Student: The target is the bacterial cytochrome c biogenesis protein CcdA, possibly just one domain of it: MTEVYQVTITVPDEAAGGVLADELVGKRLAACVQLLGPIRSVYRWEGKIEDNPEWMCIAKTTAGRFPALLEAVRKLHPYRVPEVLAMPASDGNPDYLKWVADCVKEE

The starting design is an 82-residue minibinder: GLNVDREGFTDWELRRLRLIERSIERWRREAEQTGSQRALKLYEYFIRLYQLVVRQYSREVRRRRRSGGRHHHHSHHRRQPQ

Computed backbone of the complex, before any changes:
């Protein structure tokens, strides 16, 4: 049984998101990555409130591939503590879910 | 800018590199104009990212040349579901 994950990843700009998307899809760590931006990120960091434009990658993968996806993101990402959050899909179009699982299978 | 041999890169690879080049210039300019430590760190990051991606694409060029042009599937058949 394969559980699909939707993963959100925040990046500083479109170029970082594009390179990450290419890496994740090219290594079969994600079936697809949507880039959404610019977004406005407001957060506390080192005692200060930050307010910066950023971009968001939305990746589709599986529970089995997520550890490798996370490692690839950590190696490539510019931030020390990057946002990488996985949410299991509780339901979905069965054909789409199967497609996601097939895309990230190792050959 | 960066002086790198790009012989054999695809149009798609070149477009990716140009996008990174724009980020390098943006964060350089932001760091100079504002003194922001975040902007300076991003500038340095994108320089390193550019070099990494150039090395990756150079390896792909060598791989494609060893494969004798059988590389049609990546450019013509890419589709994404919704």
């Amino acid at each position: 049984m394969t559980e699909v994950y939707q993963v959100t990843i925040t990046v500083p700009d479109e170029a970082a998101g594009g390179v990450l998307a290419d890496e994740l899809v090219g290594k079969r760590l994600a079936a697809c990555v949507q880039l959404l931006g610019p977004i406005r990120s407001v957060y506390r960091w080192e005692g200060k409130i930050e307010d910066n434009p950023e971009w968001m990658c939305i990746a589709k993968t599986t529970a089995g591939r997520f550890p490798a996806l996370l490692e690839a993101v950590r190696k490539l990402h510019p931030y020390r503590v990057p946002e990488v959050l996985a949410m299991p899909a509780s339901d979905g179009n069965p054909d789409y879910l199967k497609w996601v699982a097939d895309c990230v299978k190792e050959e | 800018g960066l002086n790198v041999d790009r012989e054999g890169f695809t149009d798609w690879e070149l477009r990716r590199l140009r996008l990174i080049e724009r980020s390098i210039e943006r964060w350089r300019r932001e760091a100079e104009q504002t003194g922001s430590q975040r902007a300076l760190k991003l500038y340095e990051y994108f320089i390193r990212l550019y070099q990494l991606v150039v090395r990756q694409y150079s390896r792909e060029v060598r791989r494609r040349r060893r494969s004798g042009g059988r590389h049609h599937h990546h450019s013509h058949h890419r589709r994404q579901p919704q």

Where do they meet?

Tutor: Two binder helices lie across a target surface that includes the acidic D13, D22 and E23 and the nonpolar P12, A15, A16, V19, L76 and P78. All structures and binding effects here are computed, not measured. Each variant is built on the current lead, initially the starting design, and compared with it.

Student: I only have budget for variants that improve binding. Does R26E qualify?

Tutor: It doesn't; predicted binding goes down. The arginine, on the binder's first helix, grazes target D13 and P53, while glutamate makes no lasting contact. A negative charge near D13 is probably unwelcome.

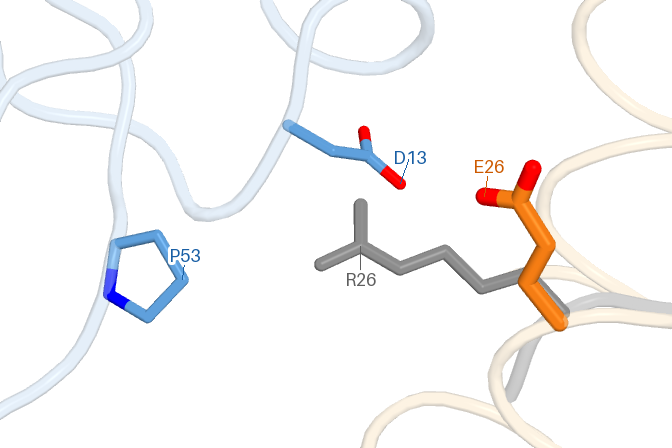
R26E beside target D13 and P53, with the old side chain gray, the new one orange and target residues blue. The close-ups each come from a single predicted structure, whose polar contacts are dashed; only those that persist from model to model count as bonds in the text.

Student: Can L42I, L52A and V53I together be regarded as beneficial?

Tutor: No, they are predicted to be very detrimental, and the binder can no longer be placed reliably. In the lead's second helix, L42 rests against target P12 and P78, L52 brushes target L76, and V53 meets target V19. The replacements stay nonpolar, so shape may matter, but none can be singled out.

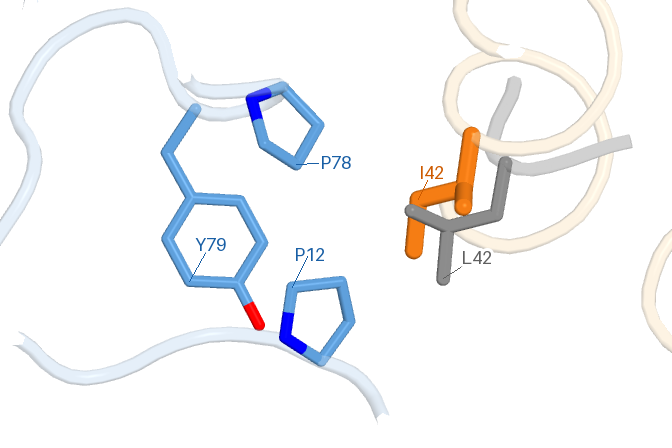
L42I with target P12, P78 and Y79.

Student: Would you expect L19V, I20L and P81G to help the binder engage?

Tutor: No, they should hinder it. Binder position 19 sits more firmly against target A15, position 20 still meets target V19, and position 81, in a loop, has no steady contact either way. These contacts don't explain the decline.

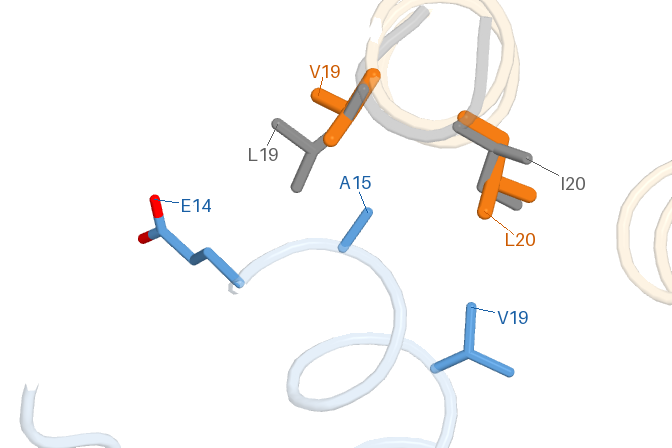
I20L and L19V near target E14, A15 and V19.

Student: Does R16I with R38Y and Y57L earn a place in my budget?

Tutor: It doesn't; predicted binding drops sharply, with no dependable binding arrangement. Binder R16 normally forms a salt bridge with target D22 and a hydrogen bond to the backbone of target G18. Binder R38 lies against target N52 and hydrogen-bonds to target Y79, while binder Y57 only skims D22. Losing both arginines plausibly removes polar anchors at opposite ends of the site.

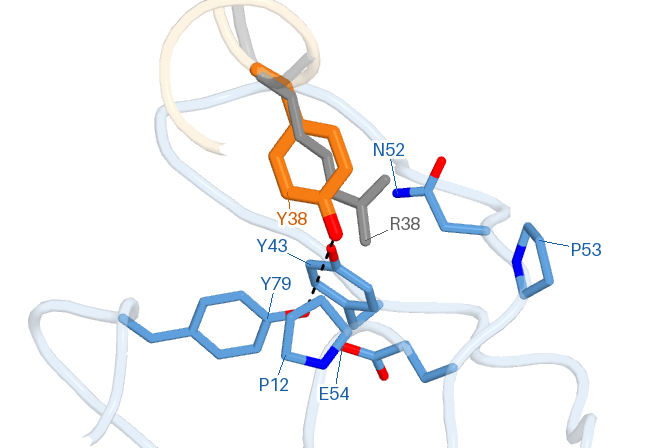
R38Y among target P12, Y43, N52, P53, E54 and Y79.

Student: Is L49Y beneficial for engagement?

Tutor: No, it is detrimental in the prediction. Tyrosine still meets target V19, but the binder shifts. Its R16 gives up target G18 and D22 to pair with target E23, and its R15 takes over D22. The larger ring may not fit the original arrangement.

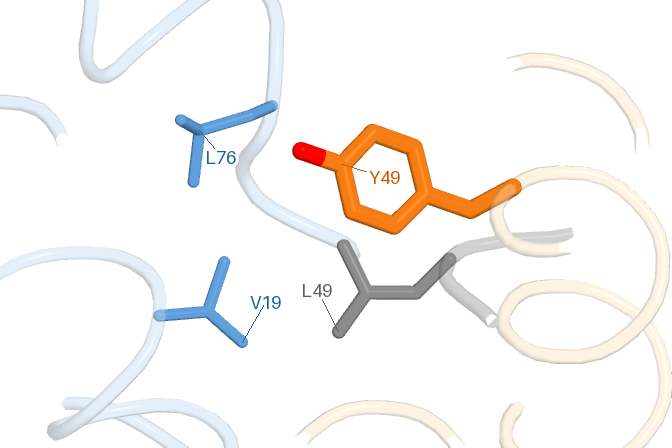
L49Y with target V19 and L76.

Student: Should L19F, W27S and L49I help?

Tutor: No, they should hinder engagement badly, and the binder's position becomes uncertain. Serine is probably too short to reproduce binder W27's hydrogen bond to target D13. Phenylalanine might also crowd target A15, and isoleucine changes the shape facing target V19, so the cause is unresolved.

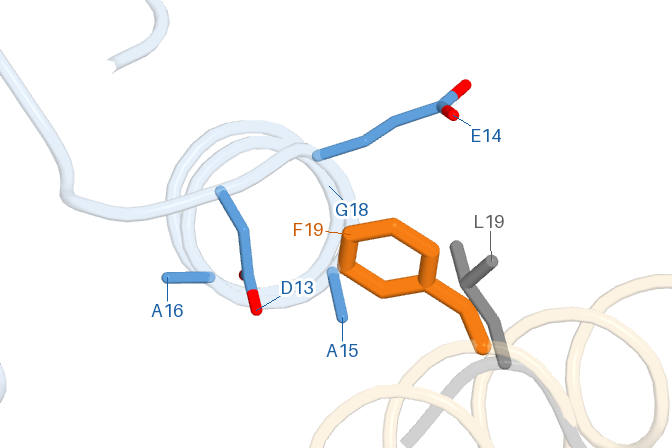
L19F near target D13, E14, A15, A16 and G18, with the variant laid onto the earlier design's pose.

Student: Does L19A alone qualify for the budget?

Tutor: It qualifies; predicted binding goes up, and this becomes the current lead. Both side chains make only light contact with target A15, so the contacts don't account for the gain. Alanine favors helices and needs little room, either of which could help.

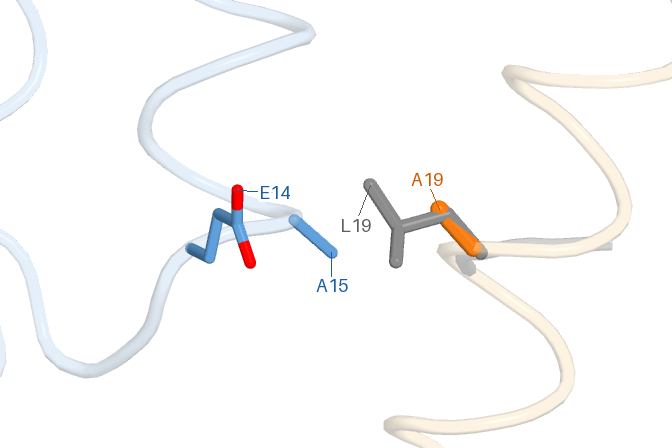
L19A beside target E14 and A15.

Student: Can W12H, I20V and Y45W be regarded as beneficial?

Tutor: Yes, they are predicted to be, and all three carry forward. Binder H12 keeps tryptophan's contact with target D22 and adds a hydrogen bond. Binder W45 retains tyrosine's contact with target P78 and its hydrogen bond to the L76 backbone, while its broader ring also reaches target A16 and H77. Binder V20 touches target V19 more lightly than isoleucine does. The new bond and wider coverage are plausible contributors, though neither is isolated.

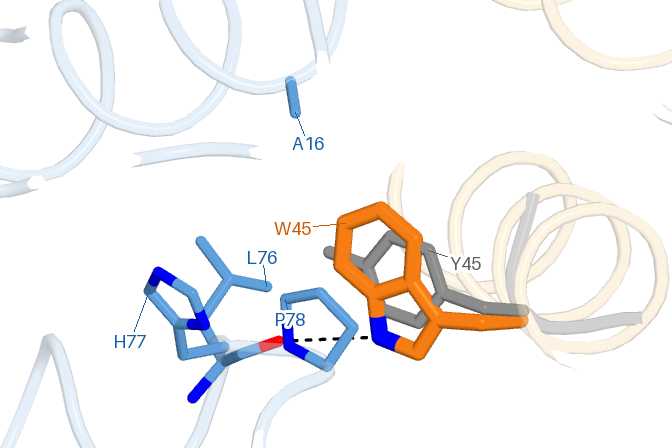
Y45W with target A16, L76, H77 and P78.

Student: Would you expect L42Q to help?

Tutor: No, it should hinder engagement severely. Leucine spans target P12 and P78, whereas glutamine keeps only P12. Binder W27 also loses its hydrogen bond to target D13, and binder R38 its bond to target Y79. A polar amide seems poorly suited to these proline rings, and the disturbance appears to spread.

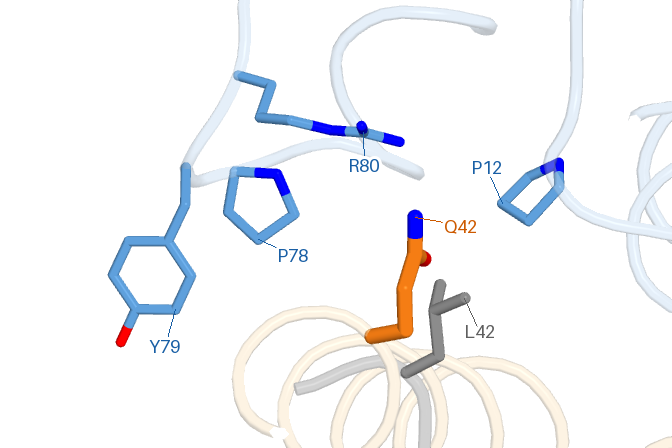
L42Q with target P12, P78, Y79 and R80.

Student: Is H12N with R16S and R38V worth my budget?

Tutor: It isn't; predicted binding falls steeply, and no trustworthy placement emerges. The variant replaces both binder residues that bond to target D22, along with the one that bonds to target Y79. The shorter side chains probably cannot maintain that network.

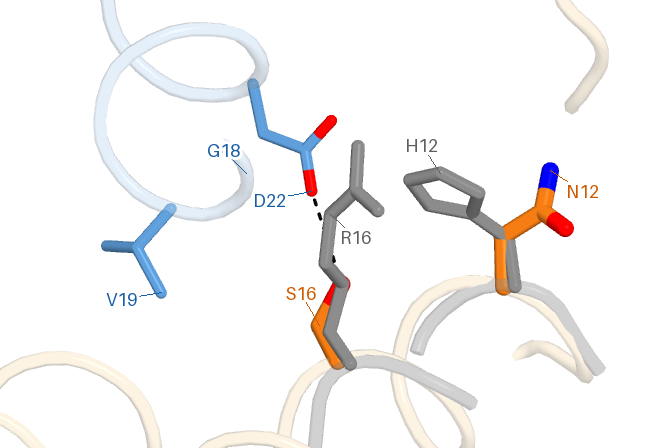
R16S and H12N near target G18, V19 and D22.

Student: Are F9M, F46H and L52R beneficial together?

Tutor: Yes, the prediction finds them beneficial, making this the current lead. At binder position 46, histidine trades phenylalanine's nonpolar contact with target D13 and A16 for a hydrogen bond to D13. Binder L52 has no steady contact by now, but arginine reaches target L76 and forms a salt bridge with target E23, despite the like-charged K27 nearby. Binder position 9, in a loop, stays clear of the target. Giving the acids polar partners may explain the shared gain.

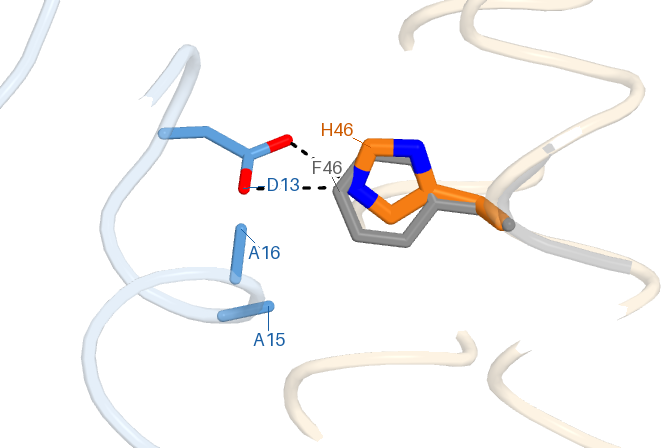
F46H with target D13, A15 and A16.

Student: Would S23Q, L42A and V53I help the binder engage?

Tutor: No, they should hinder it greatly. Binder Q23 touches target D13 without serine's hydrogen bond, and binder A42 lets go of both target prolines. Binder I53 still meets target V19, but binder L49 no longer does, and binder R38 switches its bond from target Y79 to the P53 backbone. Several of these losses could contribute.

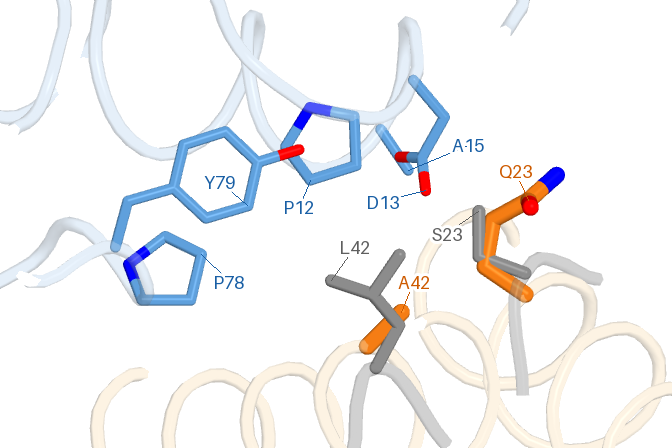
S23Q and L42A among target P12, D13, A15, P78 and Y79.

Student: Do V20Y, W27H and L42F qualify for the budget?

Tutor: They don't; predicted binding goes far down, with no convincing complex. Larger rings replace binder V20, near target A15 and V19, and binder L42, against the prolines. A smaller ring replaces W27, a partner of target D13. Crowding or lost reach is possible, but there are no reliable contacts to decide from.

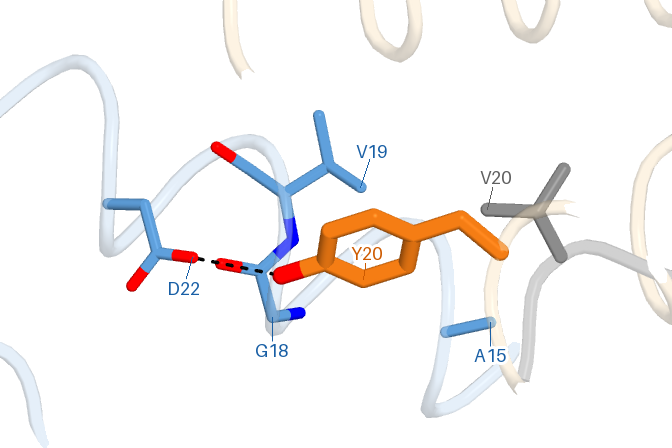
V20Y near target A15, G18, V19 and D22.

Student: Can W27Y alone be regarded as beneficial?

Tutor: No, it is predicted to be inconsequential, so the lead keeps tryptophan. Tyrosine preserves the hydrogen bond to target D13 and also leans against that residue. Either long aromatic donor seems able to do the job.

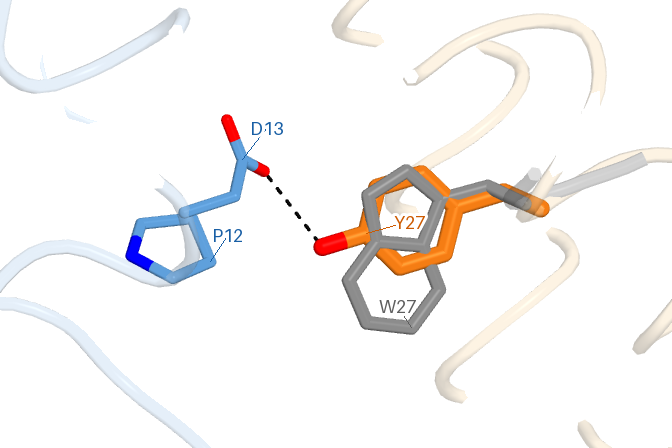
W27Y with target P12 and D13.

Student: Would you expect R26I, H46T and R52F to help?

Tutor: No, they should hinder engagement. Binder T46 loses the hydrogen bond to target D13. Binder F52 contacts target V19, E23 and L76 but cannot form the salt bridge, and binder I26 loses arginine's faint contacts. Added nonpolar contact apparently fails to repay the lost polar pairings.

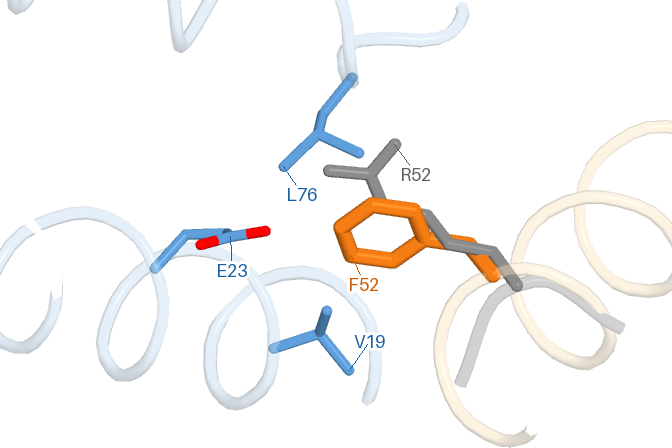
R52F with target V19, E23 and L76.

Student: Does R16L make the budget?

Tutor: It doesn't; predicted binding goes down. Leucine lies against target G18, V19 and D22, but forms neither the salt bridge to D22 nor the hydrogen bond to the G18 backbone. Binder Y57 picks up a bond to D22, seemingly too little to compensate. This single replacement suggests that arginine's polar end matters.

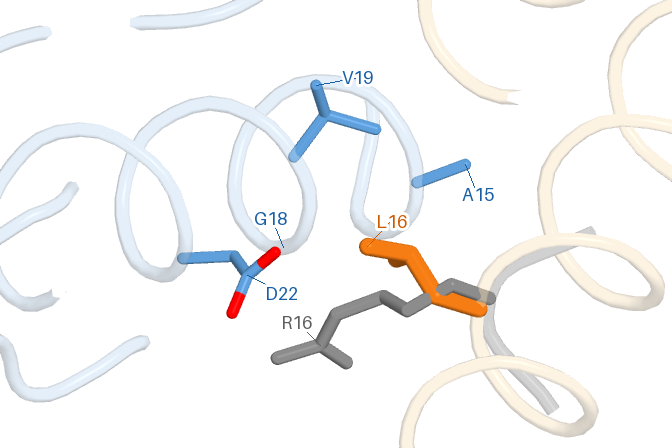
R16L with target A15, G18, V19 and D22.

Student: Is the combination of R16E, L49F and R52Y beneficial?

Tutor: No, it is strongly detrimental in the prediction. Binder E16 keeps only a contact with target G18 and brings negative charge near target D22. Binder Y52 offers target E23 a hydrogen bond in place of the salt bridge, while binder F49 adds target A16 to its V19 contact. Losing both salt bridges is a likely burden.

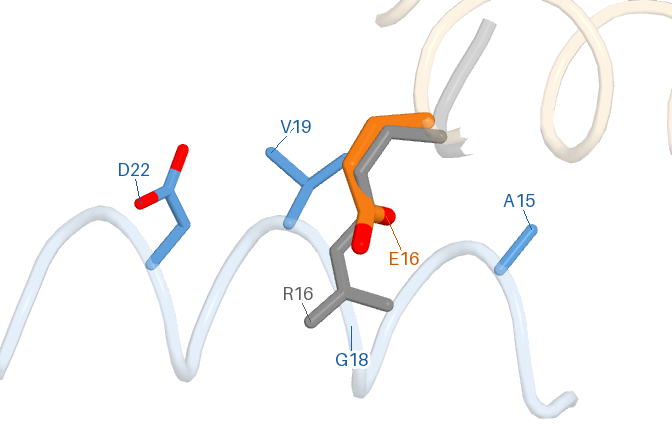
R16E with target A15, G18, V19 and D22.

Student: Should S23K help?

Tutor: No, it should hinder engagement. Lysine lies along target D13 and A15, but loses serine's hydrogen bond to D13 and forms no salt bridge. Binder W45 also loosens against target L76. As with glutamine, the longer side chain seems to put its polar group in the wrong place.

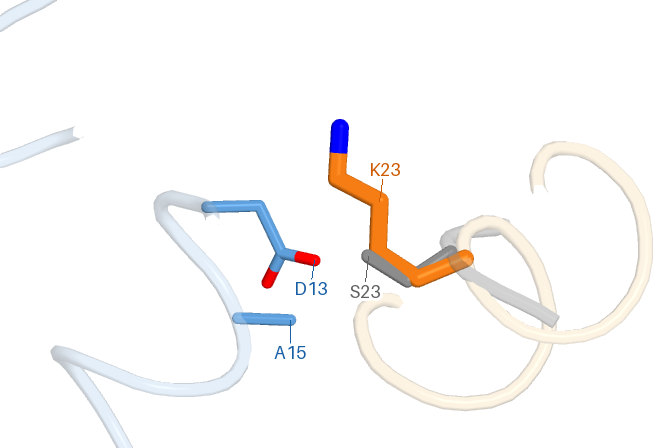
S23K with target D13 and A15.

Student: Which design comes out best overall?

Tutor: The one carrying F9M, W12H, L19A, I20V, Y45W, F46H and L52R. It is predicted to bind far better than the start, with a confidently modelled interface: GLNVDREGMTDHELRRLRAVERSIERWRREAEQTGSQRALKLYEWHIRLYQRVVRQYSREVRRRRRSGGRHHHHSHHRRQPQ

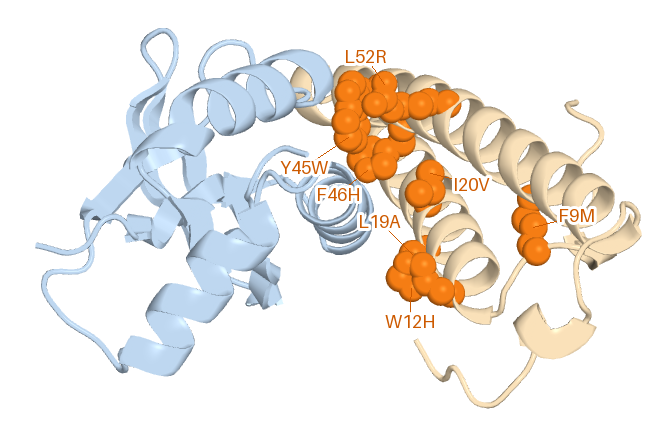
The final complex, with the target pale blue, the binder pale orange and side chains that differ from the start as orange spheres.

Student: So what does this target want from a binder?

Tutor: The predictions favor well-placed polar partners for its acids, around a fitted nonpolar center. Target D13 takes hydrogen bonds from binder S23, H46 and either tryptophan or tyrosine at 27. Target D22 pairs with binder H12 and R16, target E23 with binder R52, and target Y79 with binder R38.

In the center, they favor binder L42 against target P12 and P78, W45 across target A16, L76 and P78, L49 and V53 against target V19, and a small A19 beside target A15. The preferences at binder positions 12, 38, 45, 46, 52 and 53 are less certain, since they never change alone.

They disfavor removing arginine at binder position 16, lengthening the side chain at 23, and placing glutamate at 26, glutamine at 42 or tyrosine at 49. Extra contact or an opposite charge is not enough for a predicted gain when it costs a well-aligned bond.